# Reading the interface between a minibinder and a HIT domain-containing protein

This site on a HIT domain-containing protein mixes hydrophobic side chains with charged groups and exposed backbone, spread across helices and loops. A binder has to cover the greasy parts without stripping water from polar groups and leaving them unpaired. Here a helical minibinder of 63 residues faces that problem. None of these binders has been made or assayed, so all structures and binding effects are predictions.

Target sequence: MTGDWRVDRIGAALRGENPTVLRRLESGFAVIGDVQFLPGYSVLLTDEPGVQRLSDLPRAKRLSFLSGMDQLAEAVERACRGLDPGFRRVNLEILGNKDPFLHAHVWPRFEWEPAELAGKPVWLYPRDRWDDERFELGPQHDVLRDAIGSELDRLRSTTCP

Starting binder sequence: QSYMSFVASSFVEWLKRNGVDIPEDPDDLSPEAQKELKLYLKAFSPEEYEEFKEYFRRKRAER

Computed backbone of the complex, before any changes:
């Protein structure tokens, strides 16, 4: 079981065994998403096992997690805008109803999305899009992963004169 | 504008990173580069490939 990072994403990340980690931030792990029908979909994972919701953390750590979510959002926006002029904005969500650990979704949204879906939350995308092998995370996303990682590095360095 | 714009941008960037000359037509890529391209285009239709080629030419021209 120790080799199945999807079963314990946070634990695998702490052990250096989660292959989707982009960068470790002060507030958690920035990871690339398993599905990429909206290319650049990323997630900030808490690095504290057993934390299920933002309110499980002391206030300072809650704010740190929200700051990390903002950093990841900016990195995703810059990387996506650089690769696709159809980029619109990011959507941010902290849910946890299905996967009960603290994590934040960063969903890039694009002008080319189907018109009937463009104004709706990503979770309304039909199941066949989520299961479509064309959009599964793979080597074709390595450039995007590297771009997001580089933007995260740049954001960290801009706080150091 | 479509998902193929993302695919084209990503692949052109891969070519640049690997020092590969970017031809006008992807059909002229070396066998090694075409092998990489197949990873980007798995399960996509021939019509989607034609769309990819249009974006590929645009991205090449932006150099």
């Amino acid at each position: 079981m120790t080799g199945d990072w999807r079963v314990d994403r946070i634990g695998a990340a702490l052990r250096g065994e989660n292959p989707t980690v982009l960068r470790r931030l002060e507030s958690g792990f920035a990871v690339i998403g398993d599905v990429q029908f909206l290319p650049g979909y990323s997630v900030l994972l808490t690095d504290e096992p057993g934390v299920q919701r933002l309110s499980d953390l002391p206030r300072a750590k809650r704010l740190s997690f929200l700051s990390g979510m903002d950093q990841l959002a900016e990195a995703v926006e810059r990387a996506c805008r650089g690769l696709d002029p159809g980029f619109r904005r990011v959507n941010l969500e902290i849910l946890g109803n299905k996967d009960p650990f603290l994590h934040a979704h960063v969903w890039p949204r694009f002008e080319w999305e189907p018109a009937e879906l463009a104004g709706k939350p990503v979770w309304l995308y039909p199941r066949d899009r989520w299961d479509d092998e064309r959009f599964e995370l793979g080597p074709q996303h390595d450039v995007l992963r590297d771009a997001i990682g580089s933007e995260l590095d740049r954001l960290r360095s801009t706080t150091c004169p | 504008q479509s998902y193929m714009s993302f695919v084209a941008s990503s692949f052109v960037e891969w070519l640049k990173r690997n020092g590969v000359d970017i031809p006008e037509d992807p059909d002229d890529l070396s066998p090694e580069a075409q092998k990489e391209l197949k990873l980007y285009l798995k399960a996509f239709s021939p019509e989607e490939y034609e769309e990819f080629k249009e974006y590929f030419r645009r991205k090449r021209a932006e150099r």

Each trial makes one or more substitutions in the reference, meaning the best design so far, and is compared with it. Substitutions carry forward only when the variant becomes the new reference.

## 1. Q1V+K59F

The binder's Gln1 rests on target Pro85, while Lys59, in its third helix, grazes target Leu83 and Pro85. The pair is predicted to be neutral, and the reference stays. Val1 meets target Trp112 and Phe59 lies against Pro85, suggesting that these hydrophobic contacts bring little net gain.

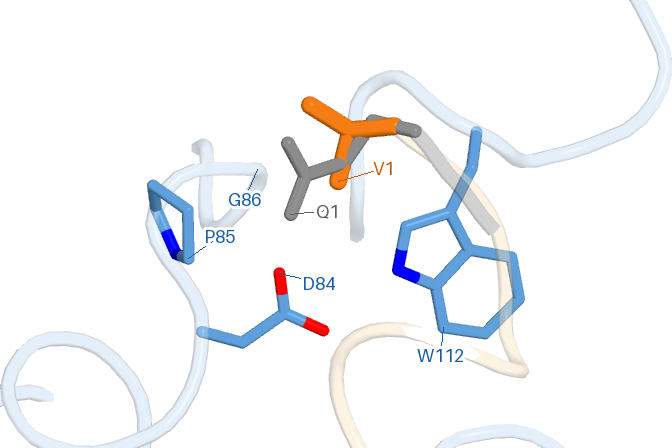
Q1V beside target Pro85 and Trp112, with the old side chain gray, the new one orange and target residues blue. Only one of the repeated predictions is pictured each time, with dashes for its possible hydrogen bonds; a bond that most other predictions lack is treated as absent in the text.

## 2. A43S+F44L

In a binder loop, Ala43 contacts target Glu133 and Arg134, and Phe44 also leans on Arg134. The variant underperforms badly in silico. It has no reliable docked position. Added polarity at 43 or loss of the flat ring at 44 could be responsible, but the trial cannot separate them.

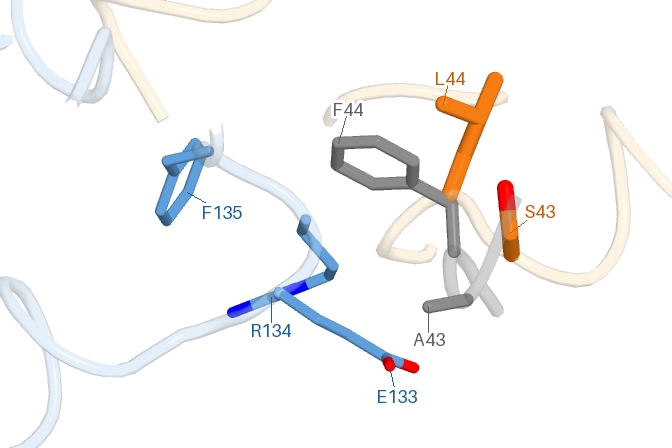
A43S+F44L laid onto the reference pose, near target Glu133, Arg134 and Phe135.

## 3. F6A

Phe6, in the binder's first helix, nestles against target Pro39, His141 and Leu144. The predicted effect of alanine is strongly negative. The binder can no longer be placed with confidence, probably because a methyl group cannot fill the space the ring occupies.

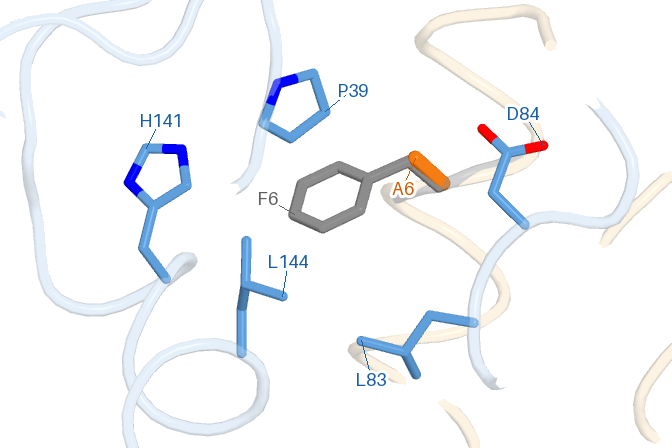
F6A overlaid on the reference pose, among target Pro39, His141 and Leu144.

## 4. F6R+W14Y

The same Phe6 changes along with binder Trp14, which only brushes target Val143. This combination is predicted to be highly deleterious. No convincing complex emerges. Putting a charge among hydrophobic residues is a plausible cause, although W14Y may contribute.

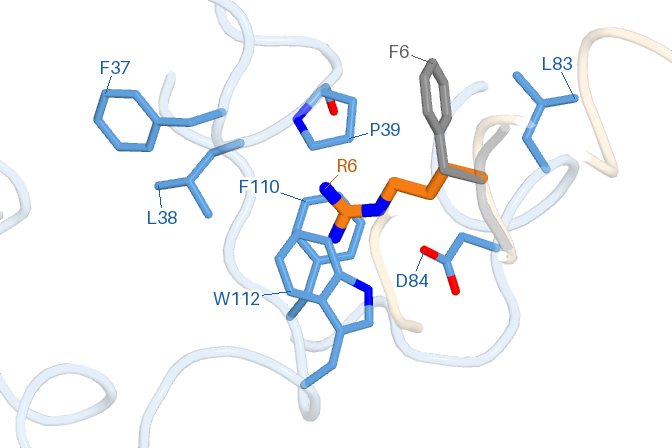
F6R superimposed on the reference pose, near target Pro39, Leu83, Asp84 and Phe110.

## 5. E36M

Glu36, in the binder's second helix, has no persistent contact with the target. The variant outperforms the reference in silico and replaces it.

Met36 has no steady partner either. Elsewhere, binder Tyr3 and Ser10 gain hydrogen bonds to the backbones of target Arg134 and Gln140, respectively. Binder Phe6 reaches Gln140, while Phe44 leaves Arg134. Removing a charge may let the binder settle differently, but no direct contact explains the gain.

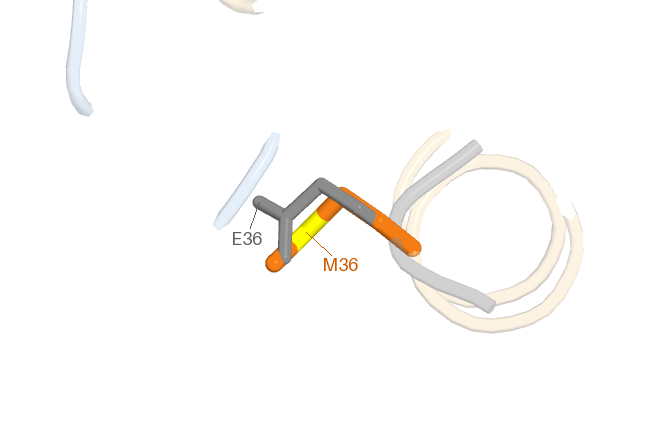
E36M, with no target residue near enough to be drawn.

## 6. K42E

The binder's loop residue Lys42 lies against target Arg134 and hydrogen-bonds to the backbone of target Glu136. Reversing its charge has a negative predicted effect. Glu42 makes no lasting contact, and binder Tyr3 loses hydrogen bonds to target Arg134 and His141, although binder Ala43 and Phe44 now meet Arg134. The acidic stretch around target Glu133 and Glu136 may repel another carboxylate.

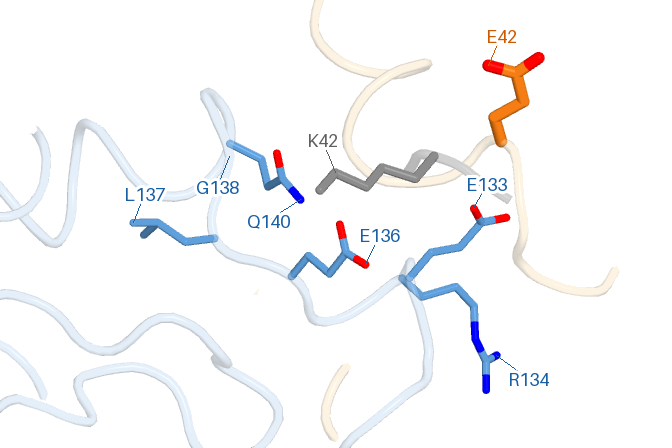
K42E near target Glu133, Arg134 and Glu136.

## 7. A43G

Binder Ala43 touches target Glu133 in the current reference. Removing its methyl group is predicted to be beneficial, so A43G joins E36M in the reference.

Gly43 only skims target Glu133 and Arg134, but binder Tyr3, Phe6 and Trp14 gain contacts with target Trp112, Asp84 and Val143, respectively. Glycine permits backbone angles that other residues resist, which may relax the loop. Tyr3 loses the same hydrogen bonds as in trial 6, so their loss alone does not decide an outcome.

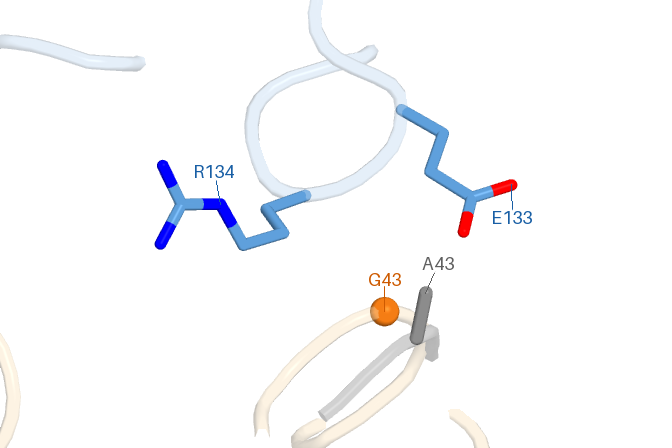
A43G beside target Glu133 and Arg134.

## 8. F6A

Binder Phe6 is now surrounded by target Pro39, Leu83, Asp84, Phe110 and Leu144. Alanine underperforms by a wide margin in silico. Ala6 scarcely reaches the target, and binder Ser9 stops packing against Leu83. Agreement with trial 3 suggests that this pocket needs filling in either background.

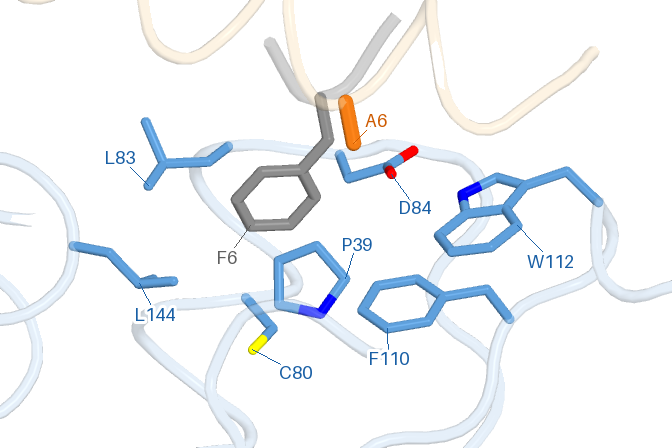
F6A among target Pro39, Leu83, Asp84, Phe110 and Leu144.

## 9. F6Y+E48D

Binder Phe6 occupies that pocket, while Glu48 in the third helix forms a salt bridge with target Arg134. The predicted effect is positive, and both substitutions enter the reference.

Tyr6 keeps contact with target Pro39 and Leu144, whereas the shorter Asp48 loses the salt bridge. New hydrogen bonds link binder Tyr3 to the backbone of target Gln36, and the backbone of binder Leu39 to target Gln140. These may outweigh the loss, but neither substitution can take the credit alone.

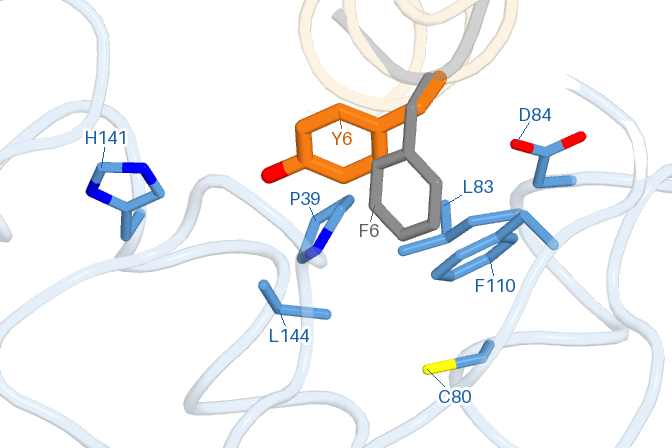
F6Y among target Pro39, Asp84, His141 and Leu144.

## 10. Y3W+M36L

Besides its bond to Gln36, binder Tyr3 contacts target Phe37, Pro39, Trp112 and Phe135. Binder Met36 now rests on target Gln140. Together the substitutions are predicted to be strongly deleterious.

Trp3 retains much of the packing but loses Phe37 and the hydrogen bond. Leu36 has no steady partner, and binder Leu39 and Lys42 part from target Gln140 and Glu133. Tryptophan may be unable to mimic the tyrosine hydroxyl, though M36L could share the blame.

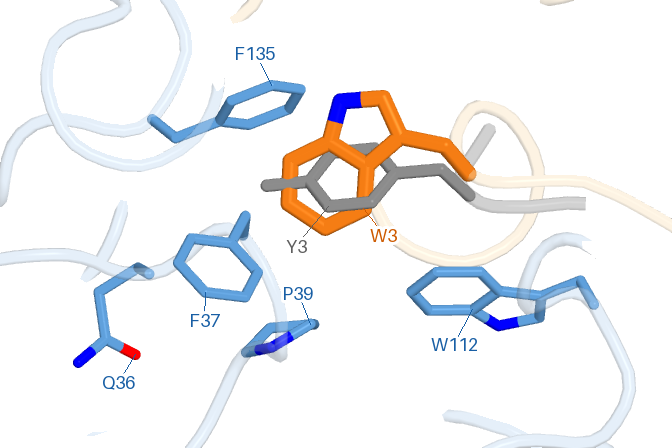
Y3W with target Gln36, Phe37, Pro39, Trp112 and Phe135.

## 11. Y3M+K42W

Binder Tyr3, in the same aromatic cluster, changes alongside Lys42, which touches target Glu133. In silico, the variant underperforms severely. Its placement is too uncertain to read contacts from. Losing the ring and hydroxyl at 3 may be costly, as may adding bulk at 42.

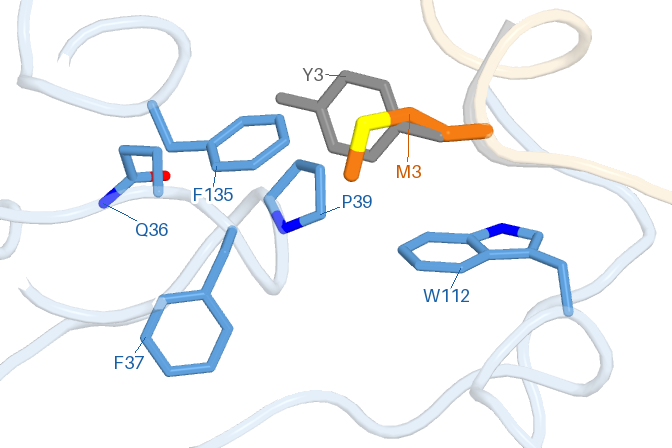
Y3M near target Gln36, Phe37, Trp112 and Phe135.

## 12. S2F

Ser2, near the binder's amino terminus, makes only glancing contact with target Trp112. The predicted effect is large and negative. Phe2 engages Trp112 no more closely, while binder Met36 loses its contact with target Gln140 and Leu39 its hydrogen bond there. The binder may shift, but the local contacts do not explain so large a penalty.

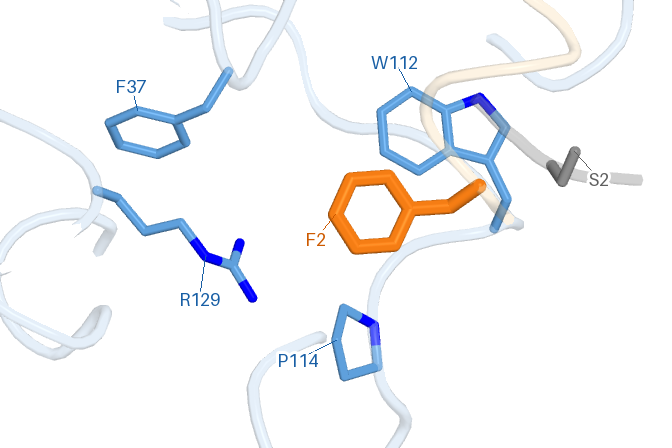
S2F near target Phe37, Trp112, Pro114 and Arg129.

## 13. Q1M

Binder Gln1 now lightly touches target Asp84, Pro85, Gly86 and Trp112. Methionine is predicted to be neutral and is not retained. It lies against Pro85 and Trp112, but a chain end may be too mobile to profit from such packing.

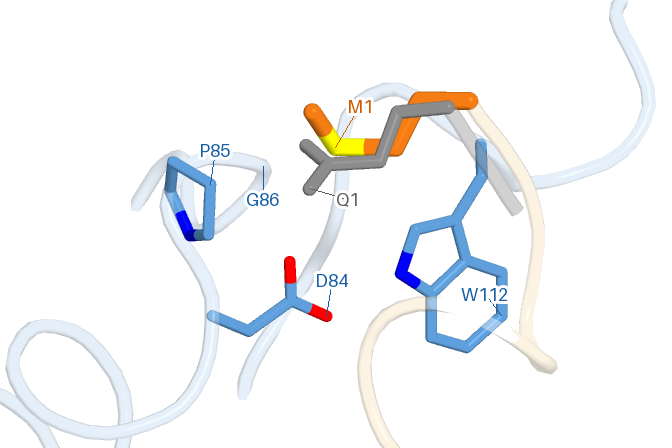
Q1M beside target Asp84, Pro85, Gly86 and Trp112.

## 14. Y40F

Tyr40, in the binder's second helix, presses against target Gln140 and hydrogen-bonds to its backbone. Deleting the hydroxyl is predicted to be deleterious. Phe40 preserves the packing but cannot make the bond, which likely accounts for the cost. Binder Tyr3 also loses its bond to target Gln36, and Met36 its contact with Gln140.

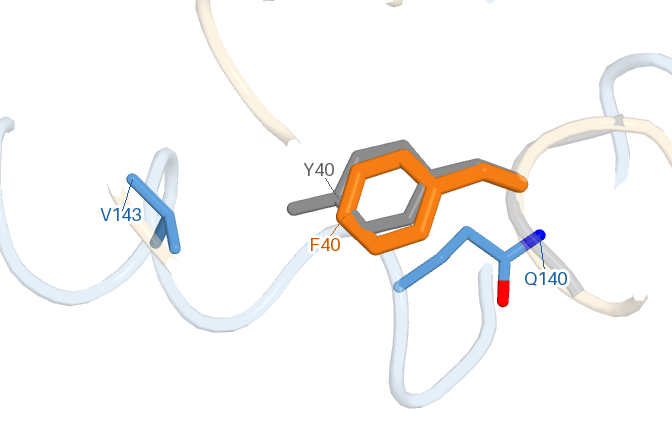
Y40F beside target Gln140 and Val143.

## 15. S10Y

Ser10, in the binder's first helix, sits just within reach of target Leu83, Gln140 and Val143. Tyrosine here greatly underperforms in silico. Tyr10 contacts target Leu83 and Leu144, but binder Tyr6 loses Leu144 and Tyr3 loses its bond to target Gln36. The added ring appears to crowd out existing interactions.

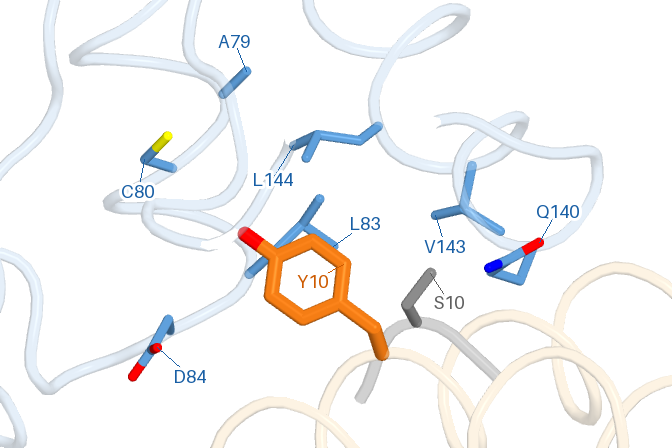
S10Y among target Leu83, Gln140, Val143 and Leu144.

## 16. S10A

The same lightly engaged binder Ser10 becomes alanine. The predicted effect is negative, though less so than for tyrosine. Ala10 still grazes target Leu83 and Val143, while binder Leu39 loses its contact with target Pro139 and its hydrogen bond to Gln140. Both results fit a position that prefers a small, polar side chain.

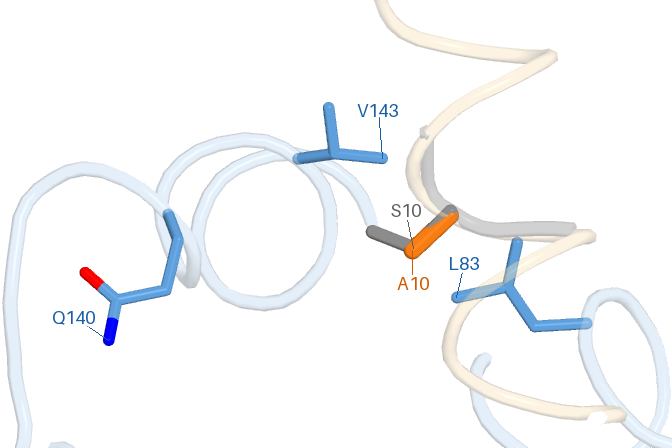
S10A near target Leu83, Gln140 and Val143.

## 17. Q1Y

Binder Gln1, loosely bordering target Asp84, Pro85, Gly86 and Trp112, becomes tyrosine. The substitution is predicted to be neutral, leaving the reference unchanged. Tyr1 rests on Pro85, again suggesting that packing at this terminus matters little.

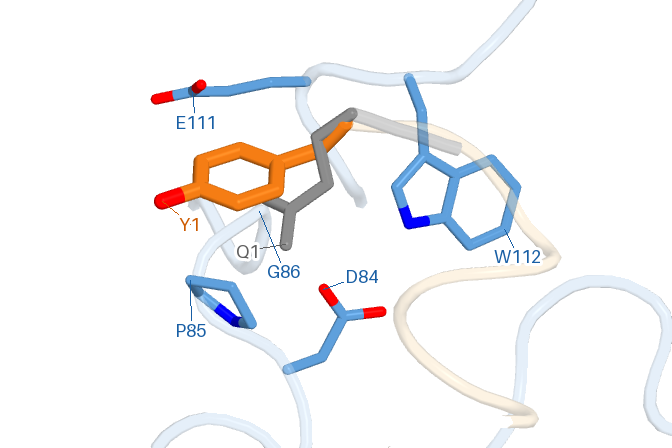
Q1Y near target Pro85, Glu111 and Trp112.

## What this target wants from a binder

The best design carries F6Y+E36M+A43G+E48D and far outperforms the start in silico, with a confidently predicted interface.

Final binder sequence: QSYMSYVASSFVEWLKRNGVDIPEDPDDLSPEAQKMLKLYLKGFSPEDYEEFKEYFRRKRAER

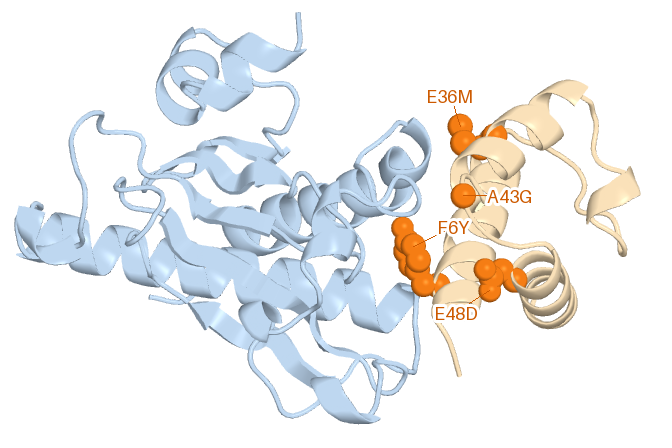
The final complex, with the target pale blue, the binder pale orange and side chains that differ from the start as orange spheres.

The predictions favor aromatic anchors on the binder's first helix. Position 6 needs a ring against target Pro39 and Leu144. Tyrosine at 3 both fits the aromatic cluster and bonds to the backbone of target Gln36, although its replacements appear only in paired substitutions. Farther along, binder Ser9 bonds to the backbone of target Leu83, binder Glu13, Trp14 and Arg17 cover target Val143, and Arg17 pairs with target Asp146. No trial isolates their contributions.

On the second helix, binder Met36, Leu39 and Tyr40 gather around target Gln140, with methionine favored over glutamate at 36 and a hydroxyl favored at 40. In the following loop, glycine is preferred at 43, between Lys42 on target Glu133 and Phe44 on target Arg134 and Phe135.

The predictions argue against shrinking binder position 6, adding a large ring at 2 or 10, removing the hydroxyl at 10 or 40, and placing an acid at 42. Position 1 tolerates varied side chains without predicted gain, so judge each new contact by what happens to the whole interface.